Designing a nanobody against ribosome-binding factor A

The target is ribosome-binding factor A from the Terrabacteria group: MAKVRVGRVGEQIKKELSQILQAELKDPRVGFITVTGVDVTNDLSQAKVFLSVLGTEQQKEESLKAIAKATGFIRSELGKRIRLRITPELQFQIDSSIEYGSRIDQLLHKIQEDGNPNV

The starting nanobody, numbered sequentially like the target, is: QVQLQESGGGLVQAGGSLRLSCAASGSIRSIGSMGWYRQAPGKEREFVATIKRNGITNYADSVKGRFTISRDNAKNTVYLQMNSLKPEDTAVYYCAVQADLVDSGGLFYLYWGQGTQVTVSS

Folding the sequences together gives this model.
């Protein structure tokens, strides 16, 4: 059904965007950004892309603005890779559910990983 | 799994130079962006420099012209050459690395080193 297909497209977009941001984006203001999720509409016309962005609130805003300016380029690169008849329009936003957790996780890992880094 | 090994910190007089290194090892499929942040006592961690896989660099205004970031992709290592050091550069310096690990499904995640102390005396 459409929901299963939409889920597969969302996962493919997530993977491709993660690679595009690391490999193809030349804007130096785009620093450390992780794609944490992609929600695609049932008609595949739009995709909401969630990002975890490293930095202060100002740095996050600058990164998001740089990504927004590059949306056309990113969408073009995505279209070369996913081969849908129509590439979804992309909307980027910060994943607030992960922002606090990522900072806390880094601190906890630094304290807790002495002696056993892999579990 | 990834381990980040920082080195090159220490005590140096103002005007001097240090070179920091950070080597990434472990189950790494590829490395994306790499960079350096620093944290002085009582202050928040702040951006110093980044270098993308394609070699594009970015620097904080406070270090432009004095610091140079570079990377060796064969060794999965990022460097920070710090010249004309000032007491204000005193901080713990952390490397940050985005990596696509063997088990990450093609997704890049951010990893931090443990930090290395740089102390610049006047």
């Amino acid at each position: 059904m459409a929901k299963v297909r939409v889920g597969r497209v969302g996962e493919q977009i997530k993977k491709e965007l993660s690679q595009i941001l690391q490999a193809e984006l030349k804007d130096p203001r785009v620093g450390f950004i992780t794609v944490t999720g992609v929600d695609v509409t049932n008609d595949l016309s739009q995709a909401k892309v969630f990002l975890s962005v490293l930095g202060t609130e100002q740095q996050k805003e600058e990164s998001l603005k740089a990504i927004a300016k590059a949306t056309g380029f990113i969408r073009s690169e995505l279209g070369k890779r996913i081969r849908l008849r129509i590439t979804p329009e992309l909307q980027f936003q910060i994943d607030s559910s992960i922002e606090y957790g990522s900072r806390i996780d880094q601190l906890l890992h630094k304290i807790q990983e002495d002696g056993n880094p892999n579990v | 799994q990834v381990q980040l090994q920082e080195s090159g910190g220490g005590l140096v007089q103002a005007g001097g130079s240090l070179r920091l290194s950070c080597a990434a090892s472990g189950s790494i499929r590829s490395i994306g962006s790499m960079g350096w942040y620093r944290q002085a006592p009582g202050k928040e961690r702040e951006f110093v420099a980044t270098i993308k896989r394609n070699g594009i660099t970015n620097y904080a205004d406070s270090v432009k012209g004095r610091f140079t970031i570079s990377r060796d992709n064969a060794k999965n290592t990022v460097y920070l050459q710090m010249n004309s050091l000032k007491p204000e550069d005193t901080a713990v310096y952390y490397c940050a690395v985005q990596a696509d690990l063997v088990d990450s499904g093609g997704l890049f995640y951010l990893y931090w080193g443990q930090g290395t102390q740089v102390t610049v005396s006047s």

All structures and effects on binding described here are computed, not measured.

Trial 1. What happens when F becomes Y at position 108, in the binder's CDR3?

Prediction: The mutation is harmless, with no clear gain, and the starting design remains the parent, the best design so far. Either ring rests against Q19 and Q22 on a target helix, while the backbone hydrogen bonds to target S18. The added hydroxyl finds no partner.

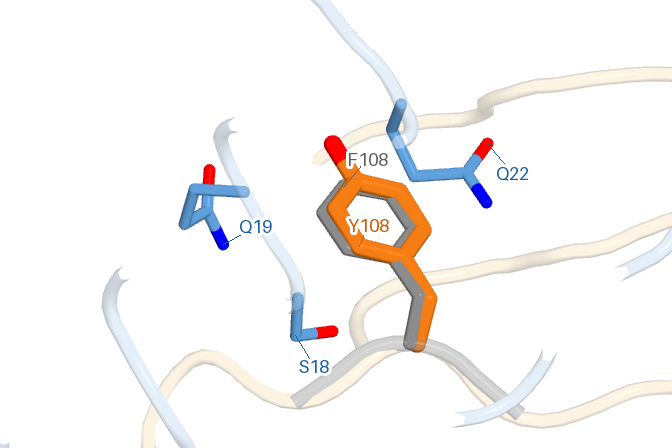
F to Y at position 108 beside target S18, Q19 and Q22, with the old side chain gray, the new one orange and target residues blue. Throughout, dashed lines are the polar contacts of just the one model drawn; the discussion ignores those that don't recur across predictions.

Trial 2. How does K to R at position 52, in CDR2, affect the binder?

Prediction: The modelled interaction is about as strong as before, so the parent stays. K52 hydrogen bonds to the backbone of target V30. Arginine keeps that bond, reaches the backbone of target L21 and L25, and lies against L25. Both side chains are long, positive donors suited to backbone carbonyls, but the extra contacts bring no evident benefit.

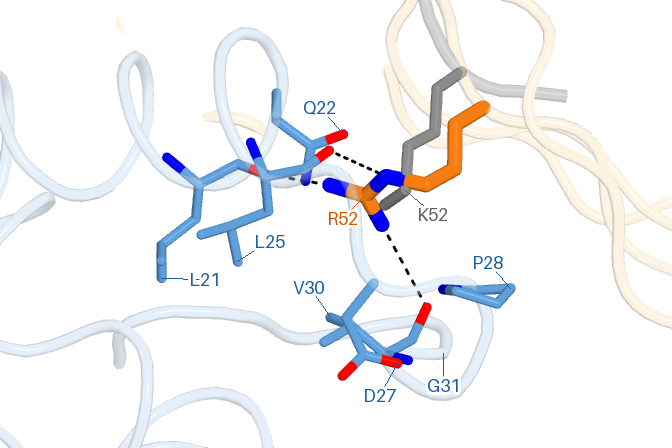
K to R at position 52, with target L21, L25, V30 and nearby residues.

Trial 3. What follows from F to S at position 108?

Prediction: The variant is expected to bind far worse and is dropped. The phenylalanine ring covered target Q19 and Q22, whereas with serine the complex cannot be modelled reliably. A small polar side chain probably offers too little surface to hold this part of CDR3 against the helix.

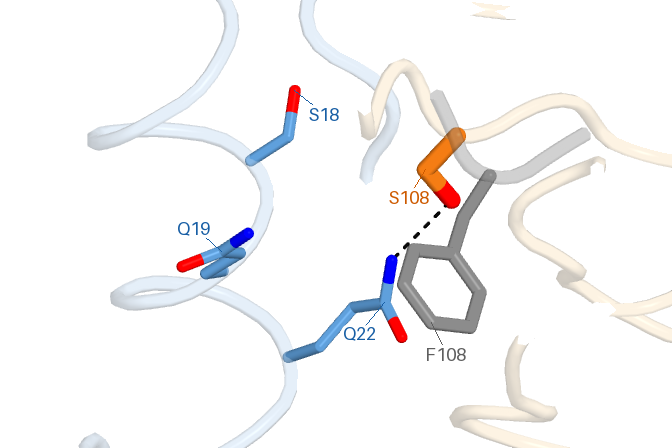
F to S at position 108, with target S18, Q19 and Q22.

Trial 4. What does V to I at position 97, in CDR3, do?

Prediction: It is harmless but no improvement, and the parent is retained. Both side chains only graze target F32, so the extra carbon has little to engage. Binder L110 loses its contact with target L54 at no apparent cost.

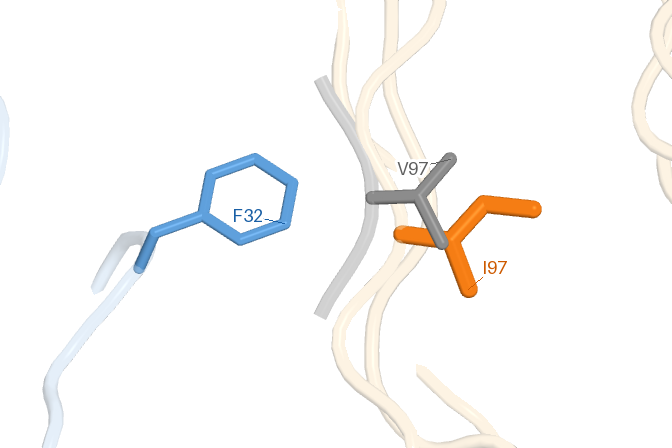
V to I at position 97, near target F32.

Trial 5. How does the binder fare with K to Y at position 52?

Prediction: The modelled interaction gets weaker, and lysine stays. The hydrogen bond to the backbone of target V30 disappears, and tyrosine merely brushes P28, V30 and G31. Together with trial 2, this suggests that the target loop suits a flexible, positive donor better than a rigid ring.

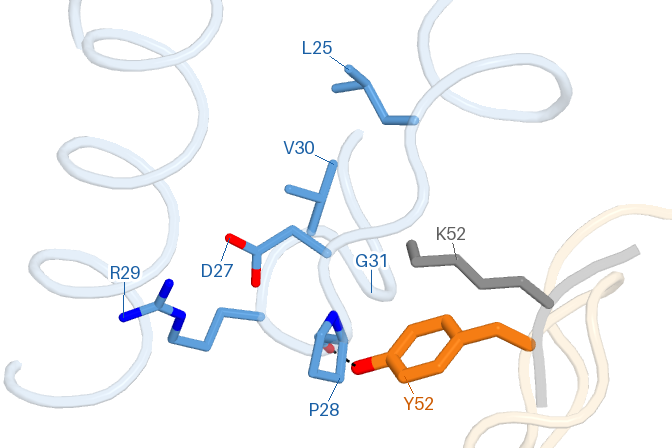
K to Y at position 52, beside the target loop that includes P28, V30 and G31.

Trial 6. What is the effect of S to L at position 33, in CDR1?

Prediction: The mutation is helpful, and this design becomes the parent. Serine touched target F32 and made a backbone hydrogen bond to target Q22. Leucine preserves both and also covers target G31. Elsewhere, binder K52 gains contact with target K26, and binder L110 lets go of target L54. The likely benefit is a larger nonpolar side chain settling where glycine leaves room beside an aromatic ring.

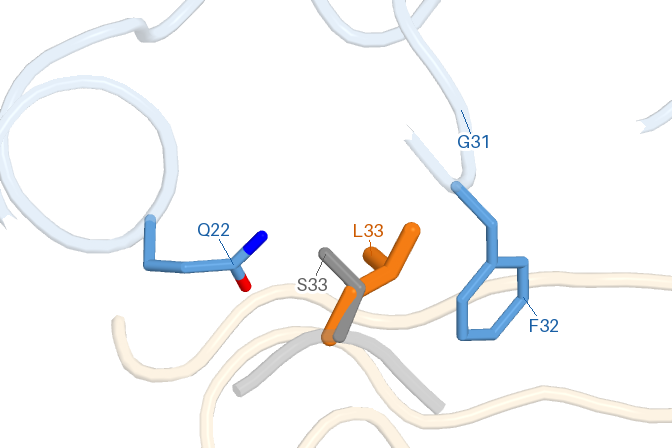
S to L at position 33, with target Q22, G31 and F32.

Trial 7. With L33 in place, what does D to Q at position 100, in CDR3, do?

Prediction: It is very harmful and is discarded. In the parent, D100 hydrogen bonds to target Q19. Glutamine hardly reaches that residue, and the binder shifts on the target. Although glutamine can form hydrogen bonds, it is longer and uncharged, so the geometry or charge of aspartate may be what secures this contact.

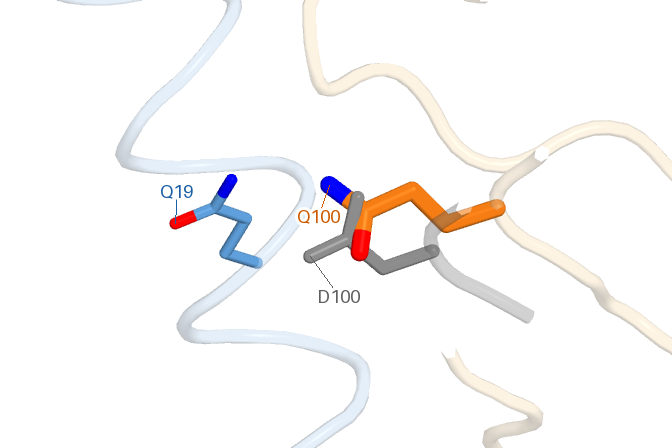
D to Q at position 100, with target Q19.

Trial 8. How does F to Y at position 108 behave in the parent carrying L33?

Prediction: Modelled binding is essentially unchanged, and phenylalanine is kept. Tyrosine preserves the backbone bond to target S18 and the ring contacts with Q19 and Q22. Binder L110 picks up a contact with target V119, without a noticeable effect.

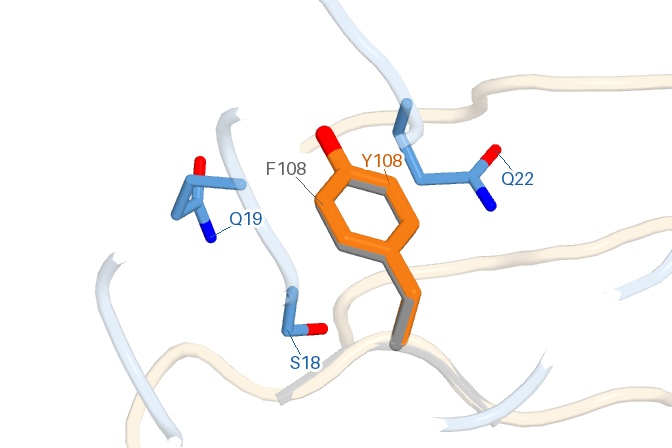
F to Y at position 108 in the L33 parent, with target S18, Q19 and Q22.

Trial 9. What comes of G to E at position 35, in CDR1?

Prediction: The design is expected to bind much worse, leaving the parent in place. Glycine sits at the edge of contact with target F32, and glutamate yields no trustworthy arrangement of the complex. A plausible reading is that the absence of a side chain leaves room for F32, while glutamate forces bulk and charge into a nonpolar space.

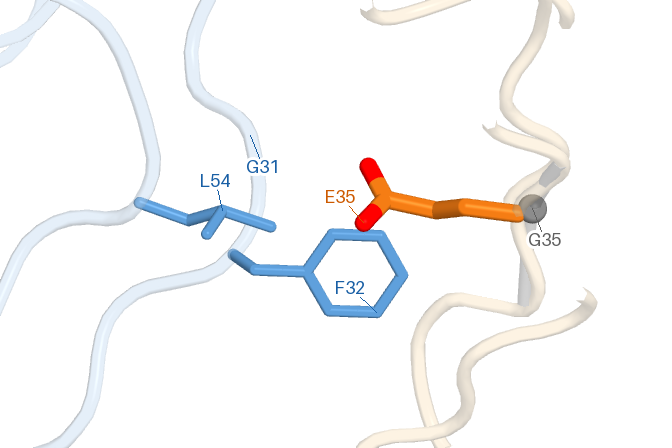
G to E at position 35, with the variant overlaid on the parent's pose near target G31, F32 and L54.

Trial 10. What happens with F to E at position 108?

Prediction: The modelled interaction gets much weaker, and the mutation is rejected. The ring that lay against target Q19 and Q22 is gone, and the binder's placement becomes uncertain. These glutamines are polar, yet they seem to favor a broad, flat surface over a charged partner here.

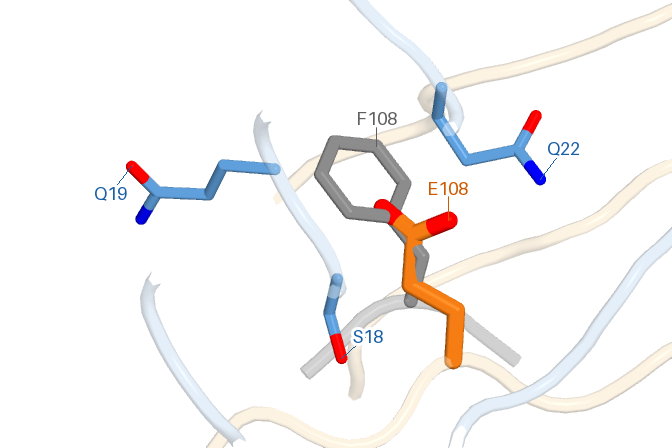
F to E at position 108, with target S18, Q19 and Q22.

Trial 11. How does L to G at position 107, in CDR3, turn out?

Prediction: It is strongly harmful, so the parent stands. Leucine lies against target K14 and K15, whose long carbon stems can serve as nonpolar surface. Glycine only skims target S18, and the binder moves. Binder Q98 loses its hydrogen bond to target T34, binder G106 loses its backbone bond to target Q19, and binder K52 leaves target K26. Lost packing and a more flexible loop could both contribute.

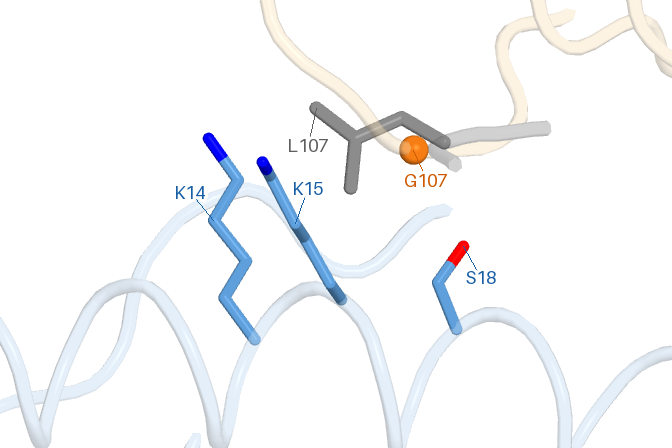
L to G at position 107, with target K14, K15 and S18.

Trial 12. What results from Q to G at position 98, in CDR3?

Prediction: The variant is expected to bind worse and is set aside. Glutamine hydrogen bonds to target Q22, T34 and the backbone of I33, and fits against Q22 and F32. Glycine retains only faint contact with Q22 and F32. The binder shifts, bringing its Y109 onto target T34 and its L110 onto target L54, while its K52 leaves target K26. Because glycine removes bulk and hydrogen bonding together, this trial cannot say which matters.

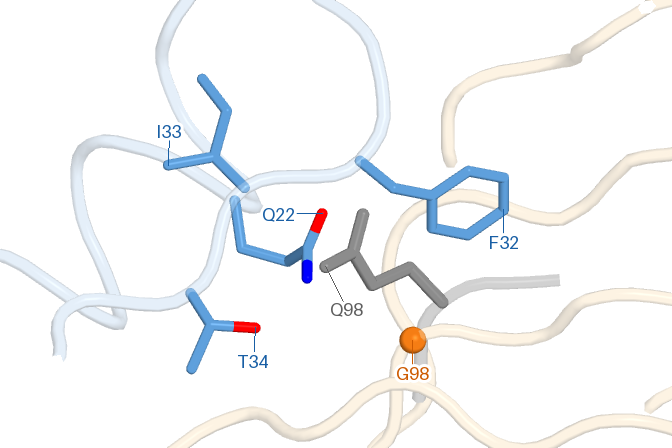
Q to G at position 98, with target Q22, F32, I33 and T34.

Trial 13. What does F to S at position 108 do in the parent carrying L33?

Prediction: It is again very harmful and is not adopted. Without the ring against target Q19 and Q22, no dependable binding arrangement emerges. Leucine at binder position 33 apparently cannot compensate.

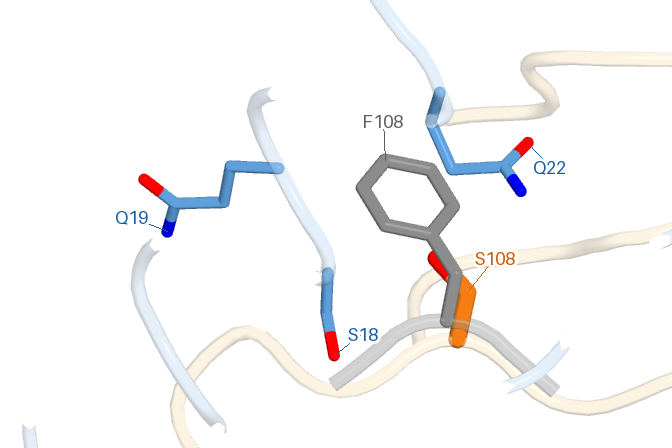
F to S at position 108 in the L33 parent, with target S18, Q19 and Q22.

Trial 14. How does the binder respond to L to V at position 107?

Prediction: The modelled interaction gets stronger, and valine joins L33 in the new parent. Leucine contacted target K14 and K15, whereas valine sits against K14 and S18. Binder Y109 also comes to rest on target T34. Set beside the glycine result, this suggests that the position needs a nonpolar side chain, and that a compact, branched one fits the helix better.

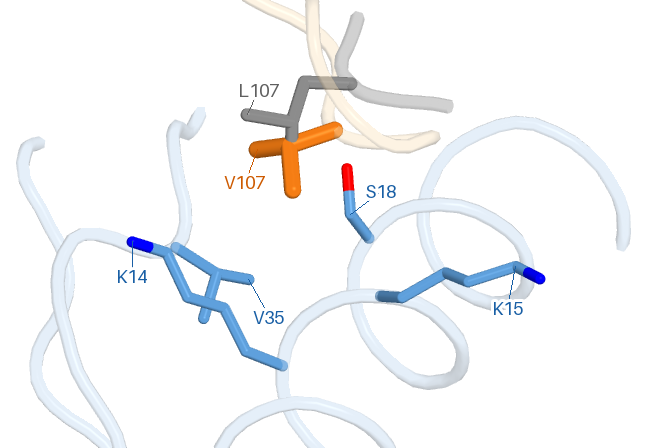
L to V at position 107, with target K14, K15, S18 and V35.

Trial 15. With L33 and V107 present, what does Q to M at position 98 do?

Prediction: The mutation is helpful and is carried into the parent. Methionine gives up glutamine's hydrogen bonds to target Q22, T34 and the I33 backbone, but remains nestled against Q22 and F32. Since modelled binding weakens with glycine and improves with methionine, filling this space probably matters more than those bonds. A nonpolar side chain may also be easier to bury beside F32.

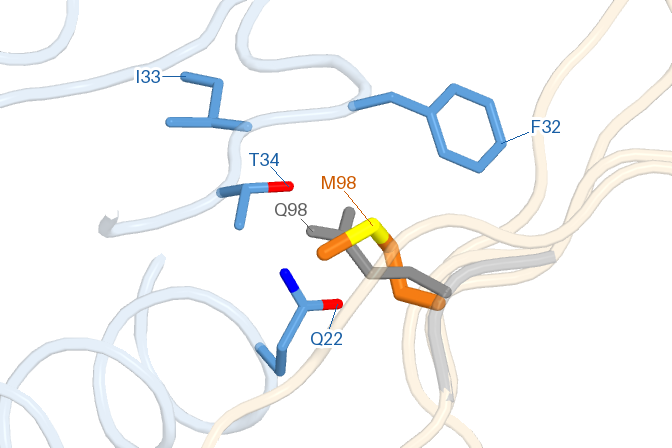
Q to M at position 98, with target Q22, F32, I33 and T34.

Trial 16. What is the outcome of G to P at position 105, in CDR3?

Prediction: The design is expected to bind far worse, so glycine remains. Neither residue makes more than glancing contact with target K15. Binder V107 gains contact with K15, but binder D100 loses its hydrogen bond to target Q19, as it does in trial 7. Proline restricts the backbone and may deny CDR3 a shape that glycine allows.

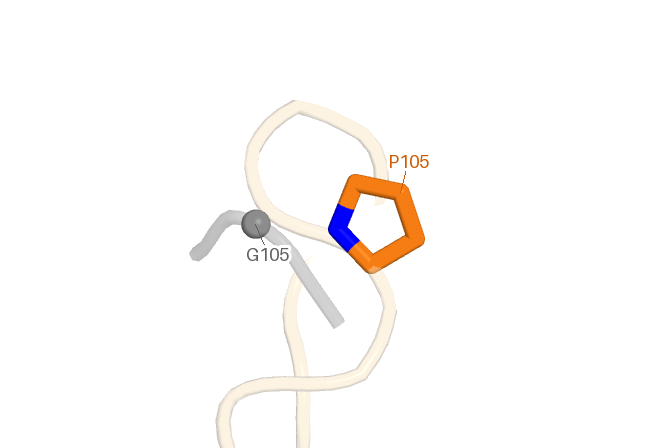
G to P at position 105, with the parent overlaid on the variant's pose and no target residue near enough to show.

Trial 17. What follows from A to F at position 96, in CDR3?

Prediction: The modelled interaction gets far weaker, and alanine is kept. Both residues contact target F32, and the only contact lost is between binder K52 and target K26. That hardly explains so large an effect, although a second ring may crowd the space around F32.

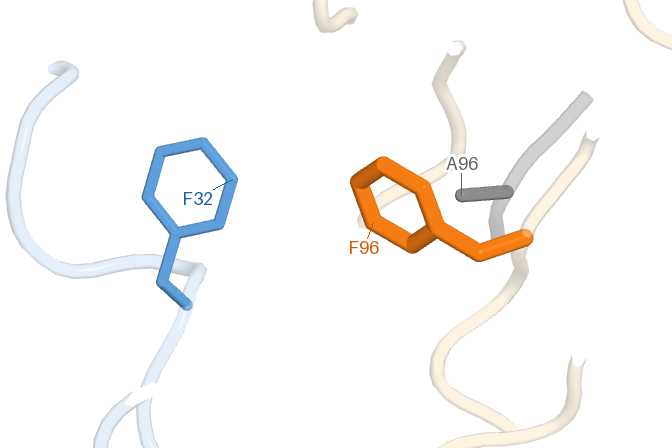
A to F at position 96, with target F32.

The best design overall carries S to L at position 33, Q to M at position 98 and L to V at position 107. It is predicted to bind far better than the starting design, and its interface is modelled with confidence.

Its sequence is: QVQLQESGGGLVQAGGSLRLSCAASGSIRSIGLMGWYRQAPGKEREFVATIKRNGITNYADSVKGRFTISRDNAKNTVYLQMNSLKPEDTAVYYCAVMADLVDSGGVFYLYWGQGTQVTVSS

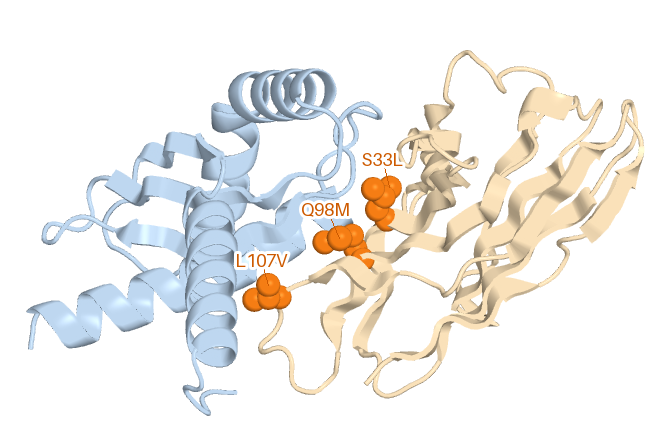
The final complex, with the target pale blue, the binder pale orange and the side chains that differ from the start shown as orange spheres.

The predictions favor a close, largely nonpolar fit around target F32, supplied by binder L33, Y37, T50, A96, M98 and L110, with Y37, L110 and W112 covering target L54. Leucine at 33 and methionine at 98 suit this surface, while binder positions 35 and 96 appear best left small.

Along the target helix from K14 to Q22, they favor an aromatic ring at binder position 108, a compact nonpolar residue at 107, aspartate at 100 to bond with target Q19, and glycine at 105. The target loop from L25 to V30 suits lysine or arginine at binder position 52, with binder I56 and N58 resting on target P28.

The binder changes they argue against are serine or glutamate at 108, glycine at 98 or 107, tyrosine at 52, glutamine at 100, proline at 105, glutamate at 35 and phenylalanine at 96. In these models, a well-fitting side chain can be worth more than additional hydrogen bonds.